# Side-chain chemistry at a minibinder interface with NapD

A tyrosine stands out from the strands that form the binding site on the chaperone NapD from Hyphomicrobiales, offering an aromatic ring amid aliphatic and polar side chains. An 88-residue helical minibinder lies against these strands. All structures and binding effects described here are computed predictions, not experimental findings.

Target sequence: MNATVHIASLLVHARAEAISQVERNLLAIDGAEIAHSDEQGRLIVTLETANEAEIVQALTDIQLLTGVVSASLVYHQTDGAPEAAPTSLQGDIK

Starting binder: SNIYPLLAIAFVHLLKKMAKRGMSARIILGALEMLLEAMEEAGEGQEILDPEEALEILDNVEKAVKGDPEAKRKAQEAKARVREVLAQ

Predicted complex (target, then binder):
């Protein structure tokens, strides 16, 4: 493994009427995939990024999307060092 | 109280990415332990997990960690747990 990769899962809650719009905006984020989406507006998004700052920025961007009620970091892992425990990130700009 | 089925989905798909990226068996073992805990806490509420997809992912994870007996065993345990959910 020669390049560092950061992998994260996010739990996103979207308003029911905005699910399709939120999905489209999520897929525009580099490294994002939608692992689950339901009619209740609950989404699981996975991210693959080059660094931690990109995860924080993506979470912030997602939290600000029209139609997103909330977004939380479920898990974050890097090559080599476990970064345990779900973390909730709200309102912090770095 | 019922976020555990969503967490199980999150960990299955994290494991898929970890195996694809060739992360170490030690890292994958940790994620497998979290998946098993999420499934245990979810109990009968695993209806939103796609068990055929989960088994396919976990089979690939098991192959990715075959050189680490503890991680391999944990992947086998996760597969067995998904099969038990199917049998309900």

The tyrosine is target Y75. Binder helix 1 runs from target R42 and I44, past Y75 and I7, to the acidic E33 and E48, while helix 2 reaches target Q77 and D79. Each mutant is made from, and compared with, the best design so far, called the incumbent.

## 1. L14→V

L14→V is predicted to bind far more tightly than the starting design, and the change is carried forward. In helix 1, leucine contacts target I7, A8, S9 and Y75, whereas valine keeps only I7 and Y75. Elsewhere, binder M18 gains target Y75, binder R21 gains target V5, and binder M23 gains target D79. The shorter side chain may let its neighbours settle closer.

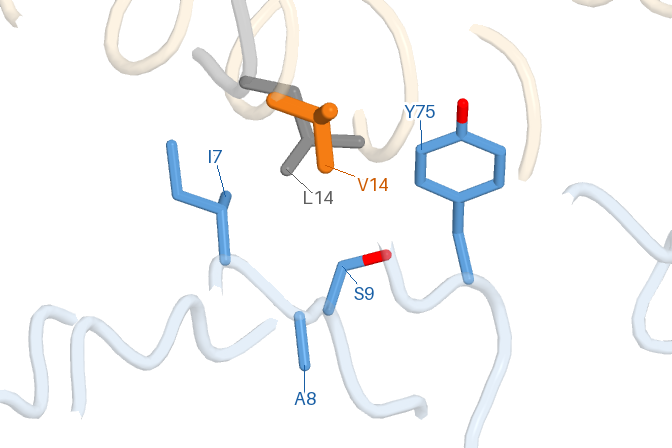
L14→V, with the old side chain gray, the new one orange, and target I7, A8, S9 and Y75 blue. In every panel, a dashed line is a polar contact in that particular model; the description keeps to bonds found in a majority of the models.

## 2. H13→S

With H13→S in place, predicted binding falls sharply, so histidine stays. This helix 1 residue rests against target A35. Serine may be too small to cover that patch, but the mutant cannot be placed reliably on the target, leaving its contacts unknown.

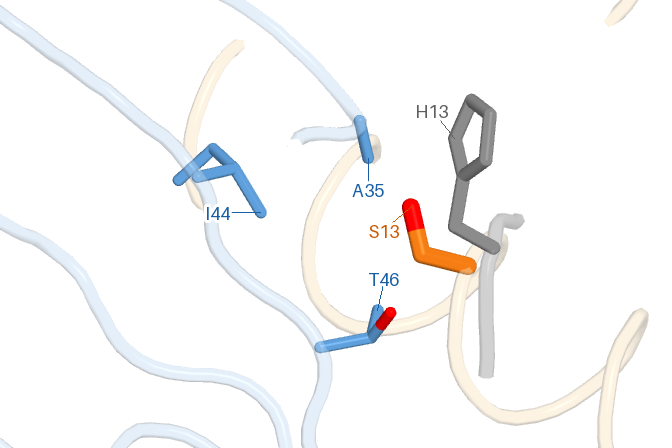
H13→S beside target A35, I44 and T46.

## 3. Y4→H

The binder bearing Y4→H is expected to engage the target about as tightly as the incumbent, which stands. Neither ring makes a lasting target contact from this position early in helix 1, consistent with the neutral result.

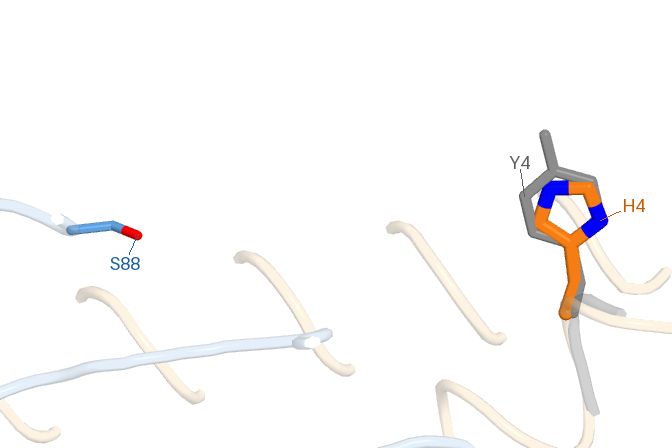
Y4→H, shown with target S88.

## 4. V14→E

V14→E yields a far looser modelled complex, and valine is retained. Glutamate preserves the contacts with target I7 and Y75 and adds target S9, hydrogen bonding to its side chain and backbone. Binder M23 also gains target T78. These additions probably cannot repay the cost of stripping water from a carboxylate between hydrophobic neighbours.

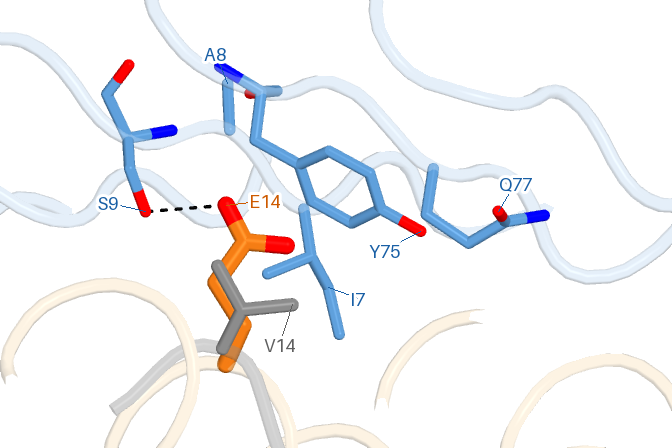
V14→E among target I7, A8, S9, Y75 and Q77.

## 5. L7→Y

With L7→Y in place, computed affinity drops steeply, and the change is discarded. Leucine in helix 1 packs against target V74, which tyrosine only grazes, and binder M18 loses target Y75. The flat, bulky ring seems a poorer match for valine than a branched aliphatic chain.

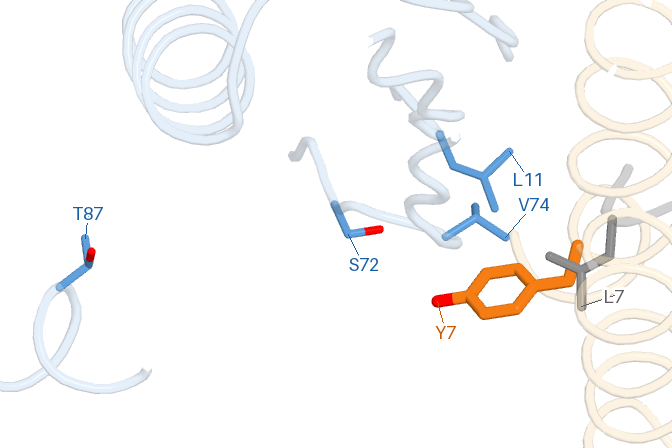
L7→Y near target L11, S72, V74 and T87.

## 6. R21→I

The R21→I mutant is predicted to hold the target about as tightly as the incumbent, and is not adopted. Late in helix 1, arginine touches target V5 and forms a salt bridge with target E48. Isoleucine keeps V5 but trades E48 for target I7, while binder M23 and I48 gain target T78 and H36, respectively. Added packing may offset the lost charge pair.

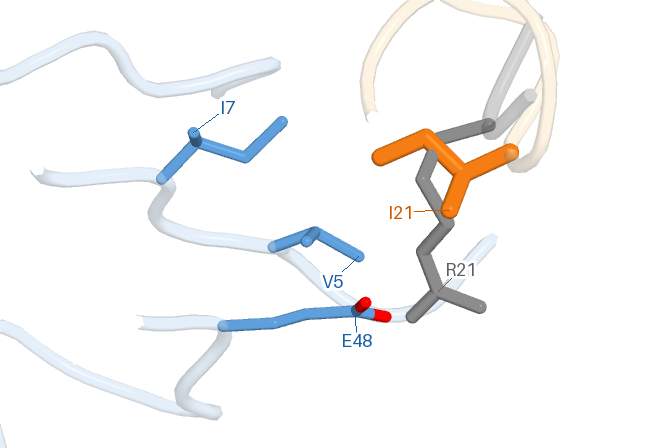
R21→I beside target V5, I7 and E48.

## 7. E53→R

E53→R is essentially indistinguishable from the incumbent in predicted binding, so glutamate remains. From helix 3 it only brushes target A35, and arginine finds no stable partner. The position appears too peripheral for charge reversal to matter.

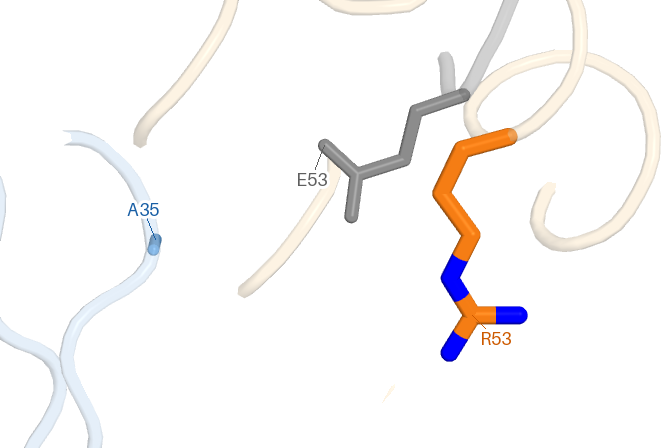
E53→R, shown with target A35.

## 8. N2→D

With N2→D in place, modelled binding stays about level, and the incumbent is kept. Asparagine in the binder's opening loop just reaches target R42. Aspartate could in principle pair with that arginine, but makes no persistent contact. Binder M23 gains target T78 without evident benefit.

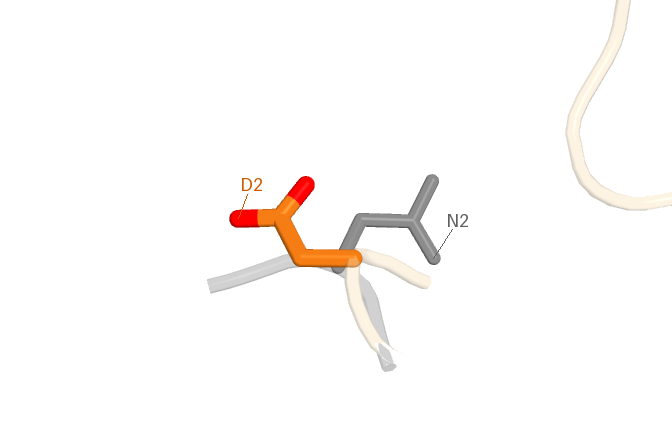
N2→D, with no target residue close enough to draw.

## 9. A31→W

The binder bearing A31→W is expected to engage the target far less tightly, and is set aside. Alanine in helix 2 scarcely meets target Y75. Tryptophan contacts target Y75 and Q77 and hydrogen bonds to the latter, but the binder shifts. Binder V14, M18 and M34 all lose Y75, although binder A10 gains it and V14 and M18 find other partners. The large ring apparently displaces the surrounding packing.

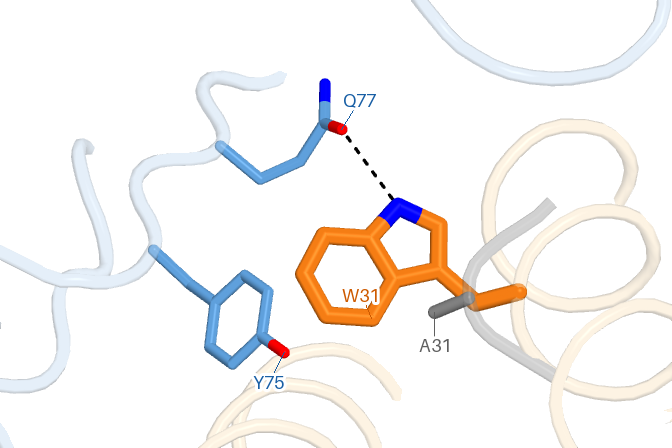
A31→W beside target Y75 and Q77.

## 10. L7→N

L7→N is predicted to be a far looser binder, so leucine stays. Asparagine still touches target V74, and the backbone of binder A10 gains a hydrogen bond to target S9, among other new contacts. However, binder L6 loses target I44 and binder M18 loses target Y75. A polar amide probably substitutes poorly for leucine's hydrophobic surface.

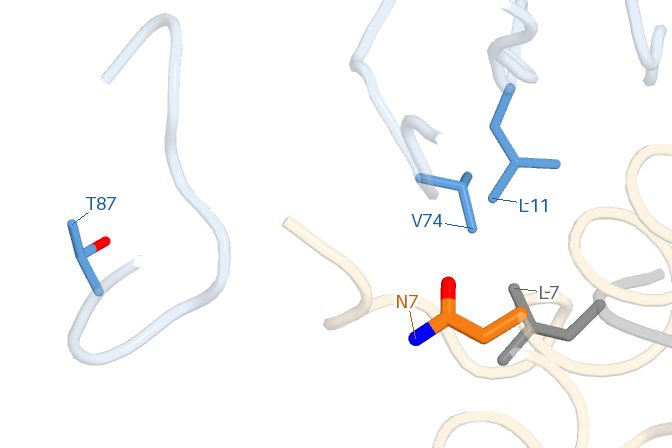
L7→N near target L11, V74 and T87.

## 11. F11→Y

With F11→Y in place, predicted binding rises, and this mutant becomes the incumbent. Both rings lie against target Y75 from helix 1, so the aromatic pairing survives the added hydroxyl. Binder M23 gains target T78, but does so in neutral mutants too, and the contacts do not explain the improvement.

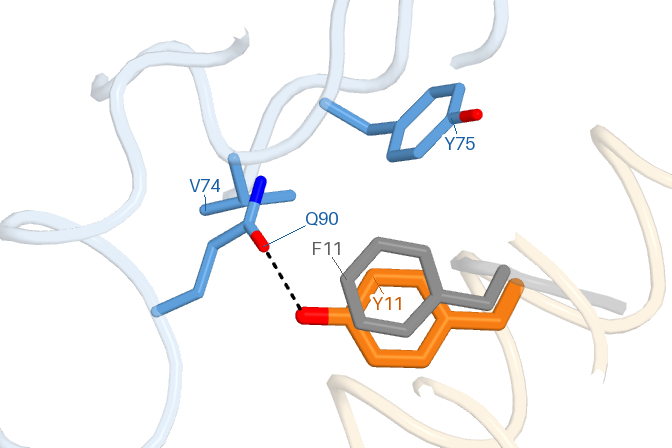
F11→Y with target V74, Y75 and Q90.

## 12. H13→K and M18→L

The binder bearing H13→K and M18→L engages the modelled target less tightly than the incumbent does, and the pair is dropped. In helix 1, lysine keeps histidine's contact with target A35, while leucine exchanges methionine's partners, target Y75 and Q77, for target I7. Binder V14 loses I7, although binder Y11 gains a hydrogen bond to the target V74 backbone and binder A31 gains Y75. This comparison alone cannot assign the loss to either change.

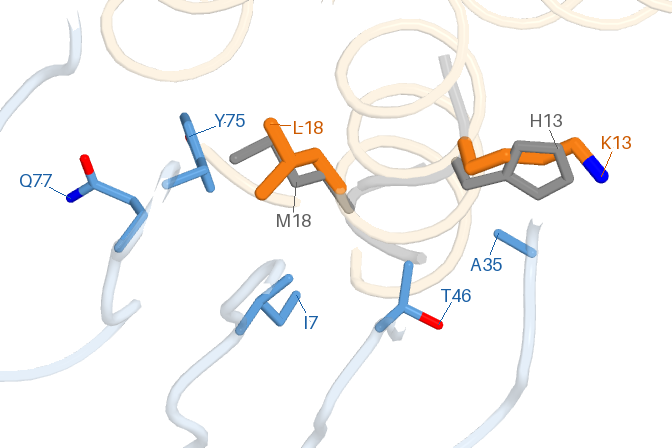
H13→K and M18→L among target I7, A35, T46, Y75 and Q77.

## 13. M18→L and Q46→L

M18→L with Q46→L gives tighter predicted binding, and both changes are carried forward. Binder L18 keeps methionine's contact with target Q77 and replaces target Y75 with I7. Binder R21 also gains I7, and binder A31 gains Y75. Binder position 46, in a loop, makes no sustained target contact before or after. Aliphatic packing around I7 is a plausible cause, though neither change is isolated. The result also points to H13→K as the likelier liability in the preceding mutant.

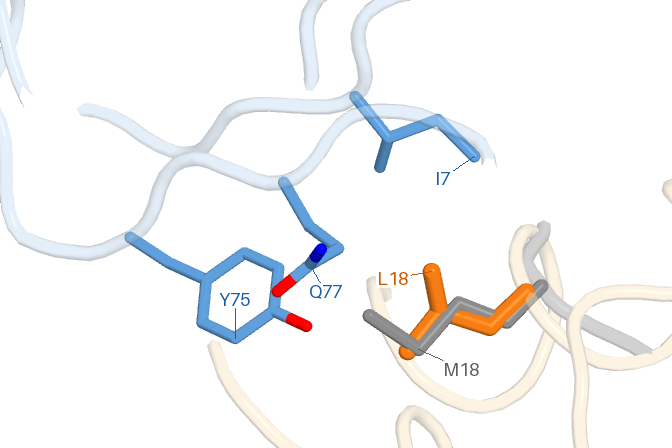
M18→L beside target I7, Y75 and Q77.

## 14. R21→Y

With R21→Y in place, computed affinity is roughly unchanged, and arginine is retained. Tyrosine covers the same target residues, V5, I7 and E48, replacing the salt bridge to E48 with a hydrogen bond. Binder K17 shifts its packing from target T46 to E48, and binder L18 and I48 lose target Q77 and H36, respectively. Positive charge again seems dispensable here.

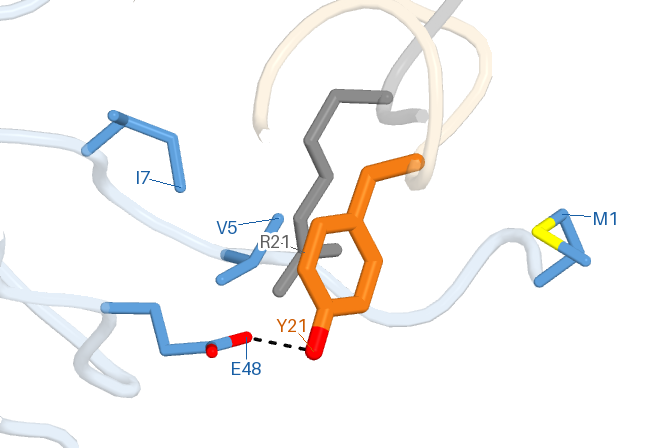
R21→Y with target M1, V5, I7 and E48.

## 15. I9→Y and K17→Y

The binder bearing I9→Y and K17→Y, both in helix 1, is predicted to grip far less tightly, and neither change is kept. Binder I9 contacts target H36, whereas Y9 also reaches target R42 and I44 and hydrogen bonds to target H36 and D38. Binder K17 lies along target I7 and T46 and forms salt bridges with target E33 and E48. Its replacement has only T46 and a hydrogen bond to E48. Binder L6 loses target L11 and I44, and binder L18 loses target Q77. Lost charge pairing, crowding near L6, or both could be responsible.

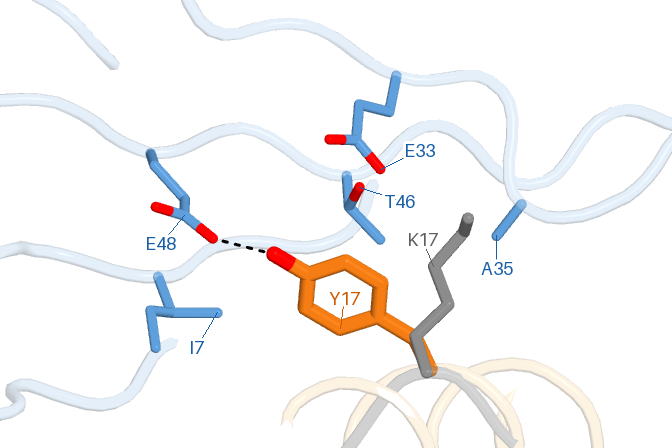
K17→Y with target I7, E33, A35, T46 and E48, the old binder laid onto the new pose.

## 16. H13→L

H13→L is expected to loosen binding greatly, so histidine remains. Leucine retains target A35 and adds target I44, yet binder L18 loses target I7 and binder I48 loses target H36. Together with the serine and lysine mutants, this suggests a preference for histidine's flat, polar ring, although its contact with A35 does not show why.

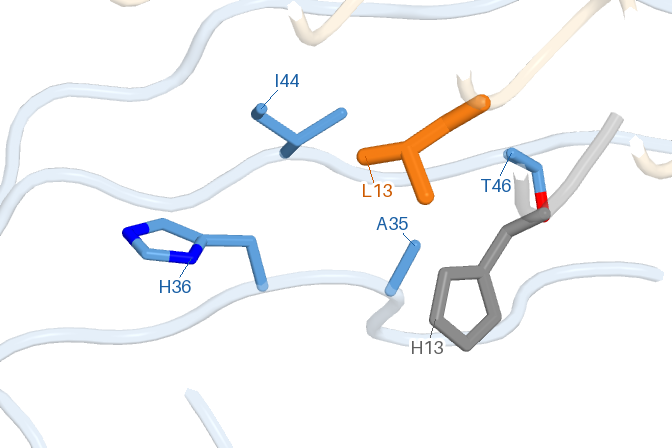
H13→L among target A35, H36, I44 and T46.

## 17. L7→E

With L7→E in place, predicted binding falls steeply, and the incumbent stands. Glutamate hardly reaches leucine's partner, target V74, and the binder moves. Binder A10 and Y11 take up V74, and binder E47 forms a salt bridge with target R42, but binder L6 and A10 lose target I44 and binder I9 loses target H36. A charge seems ill suited to this hydrophobic patch.

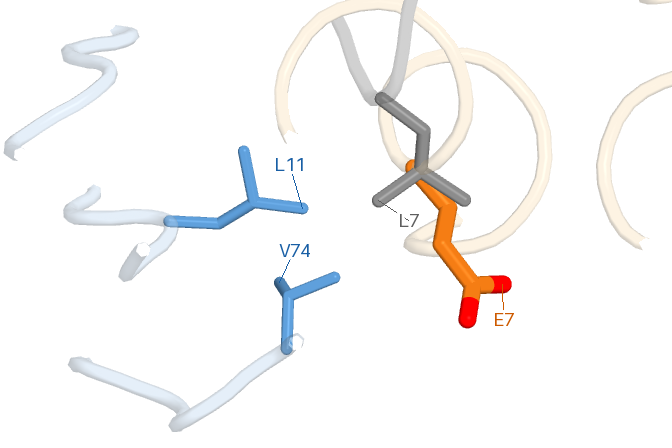
L7→E beside target L11 and V74.

## 18. A31→Y

The A31→Y mutant is modelled as holding the target far less tightly, and alanine is kept. Alanine by now rests against target Y75, and tyrosine extends that contact to target Q77. Meanwhile binder V14 loses Y75, binder L18 loses Q77, and binder R21 loses target I7. Like tryptophan, tyrosine appears to gain its contacts at the expense of helix 1.

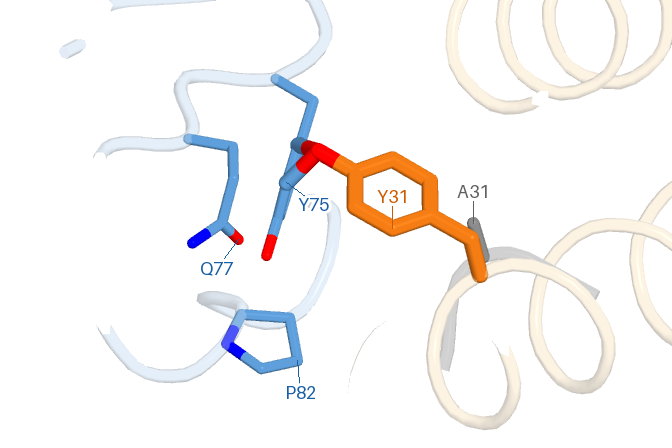
A31→Y with target Y75, Q77 and P82.

## 19. K17→W

K17→W gives far looser predicted binding and is not adopted. Tryptophan keeps target I7 and T46, spreads onto target A8, L47 and E48, and hydrogen bonds to E48, but lysine's salt bridges to target E33 and E48 disappear. Binder R21 gains a salt bridge with target D79 while losing its packing against E48, and binder L18 and A31 lose target I7 and Y75, respectively. Broader coverage apparently cannot replace a positive charge between the glutamates.

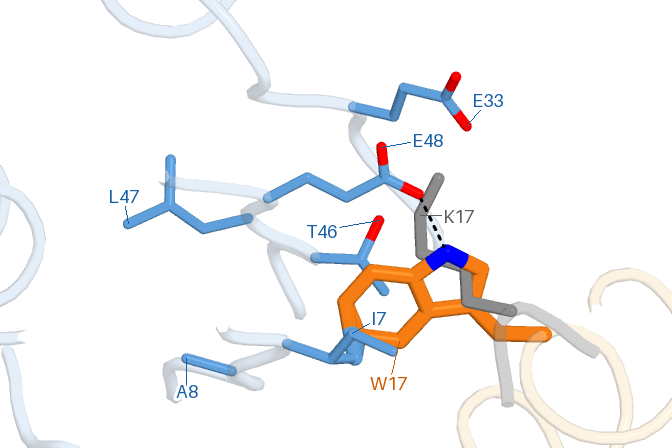
K17→W among target I7, A8, E33, T46, L47 and E48.

## The resulting design

The best design overall is mutant 13, which carries F11→Y, L14→V, M18→L and Q46→L. It is predicted to bind far more tightly than the start, and its interface is modelled with confidence.

Final binder: SNIYPLLAIAYVHVLKKLAKRGMSARIILGALEMLLEAMEEAGEGLEILDPEEALEILDNVEKAVKGDPEAKRKAQEAKARVREVLAQ

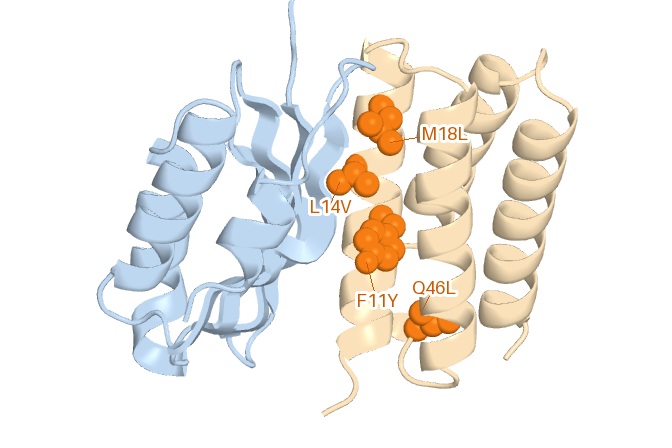
The final complex, with the target pale blue, the binder pale orange, and side chains that differ from the start as orange spheres.

## What NapD asks of a binder

The predictions favor an interface carried by binder helix 1, with L6, I9 and A10 covering the patch around target H36, R42 and I44. Along that helix they favor leucine at position 7 against target V74, tyrosine at 11 against target Y75, and histidine at 13 over target A35. Compact, hydrophobic valine suits position 14 between target I7 and Y75, and positively charged lysine suits 17 between target E33 and E48. Leucine at 18, against target I7 and Q77, is supported only jointly with Q46→L. In helix 2, a small alanine at 31 appears to leave room around Y75.

Binder position 21 accepts arginine, isoleucine or tyrosine, and the changes tried at 2, 4 and 53 make little difference. The predictions argue against polar or aromatic replacements at 7, replacing histidine at 13, a longer or acidic side chain at 14, and large rings at 17 or 31, even when the new residue adds hydrogen bonds of its own.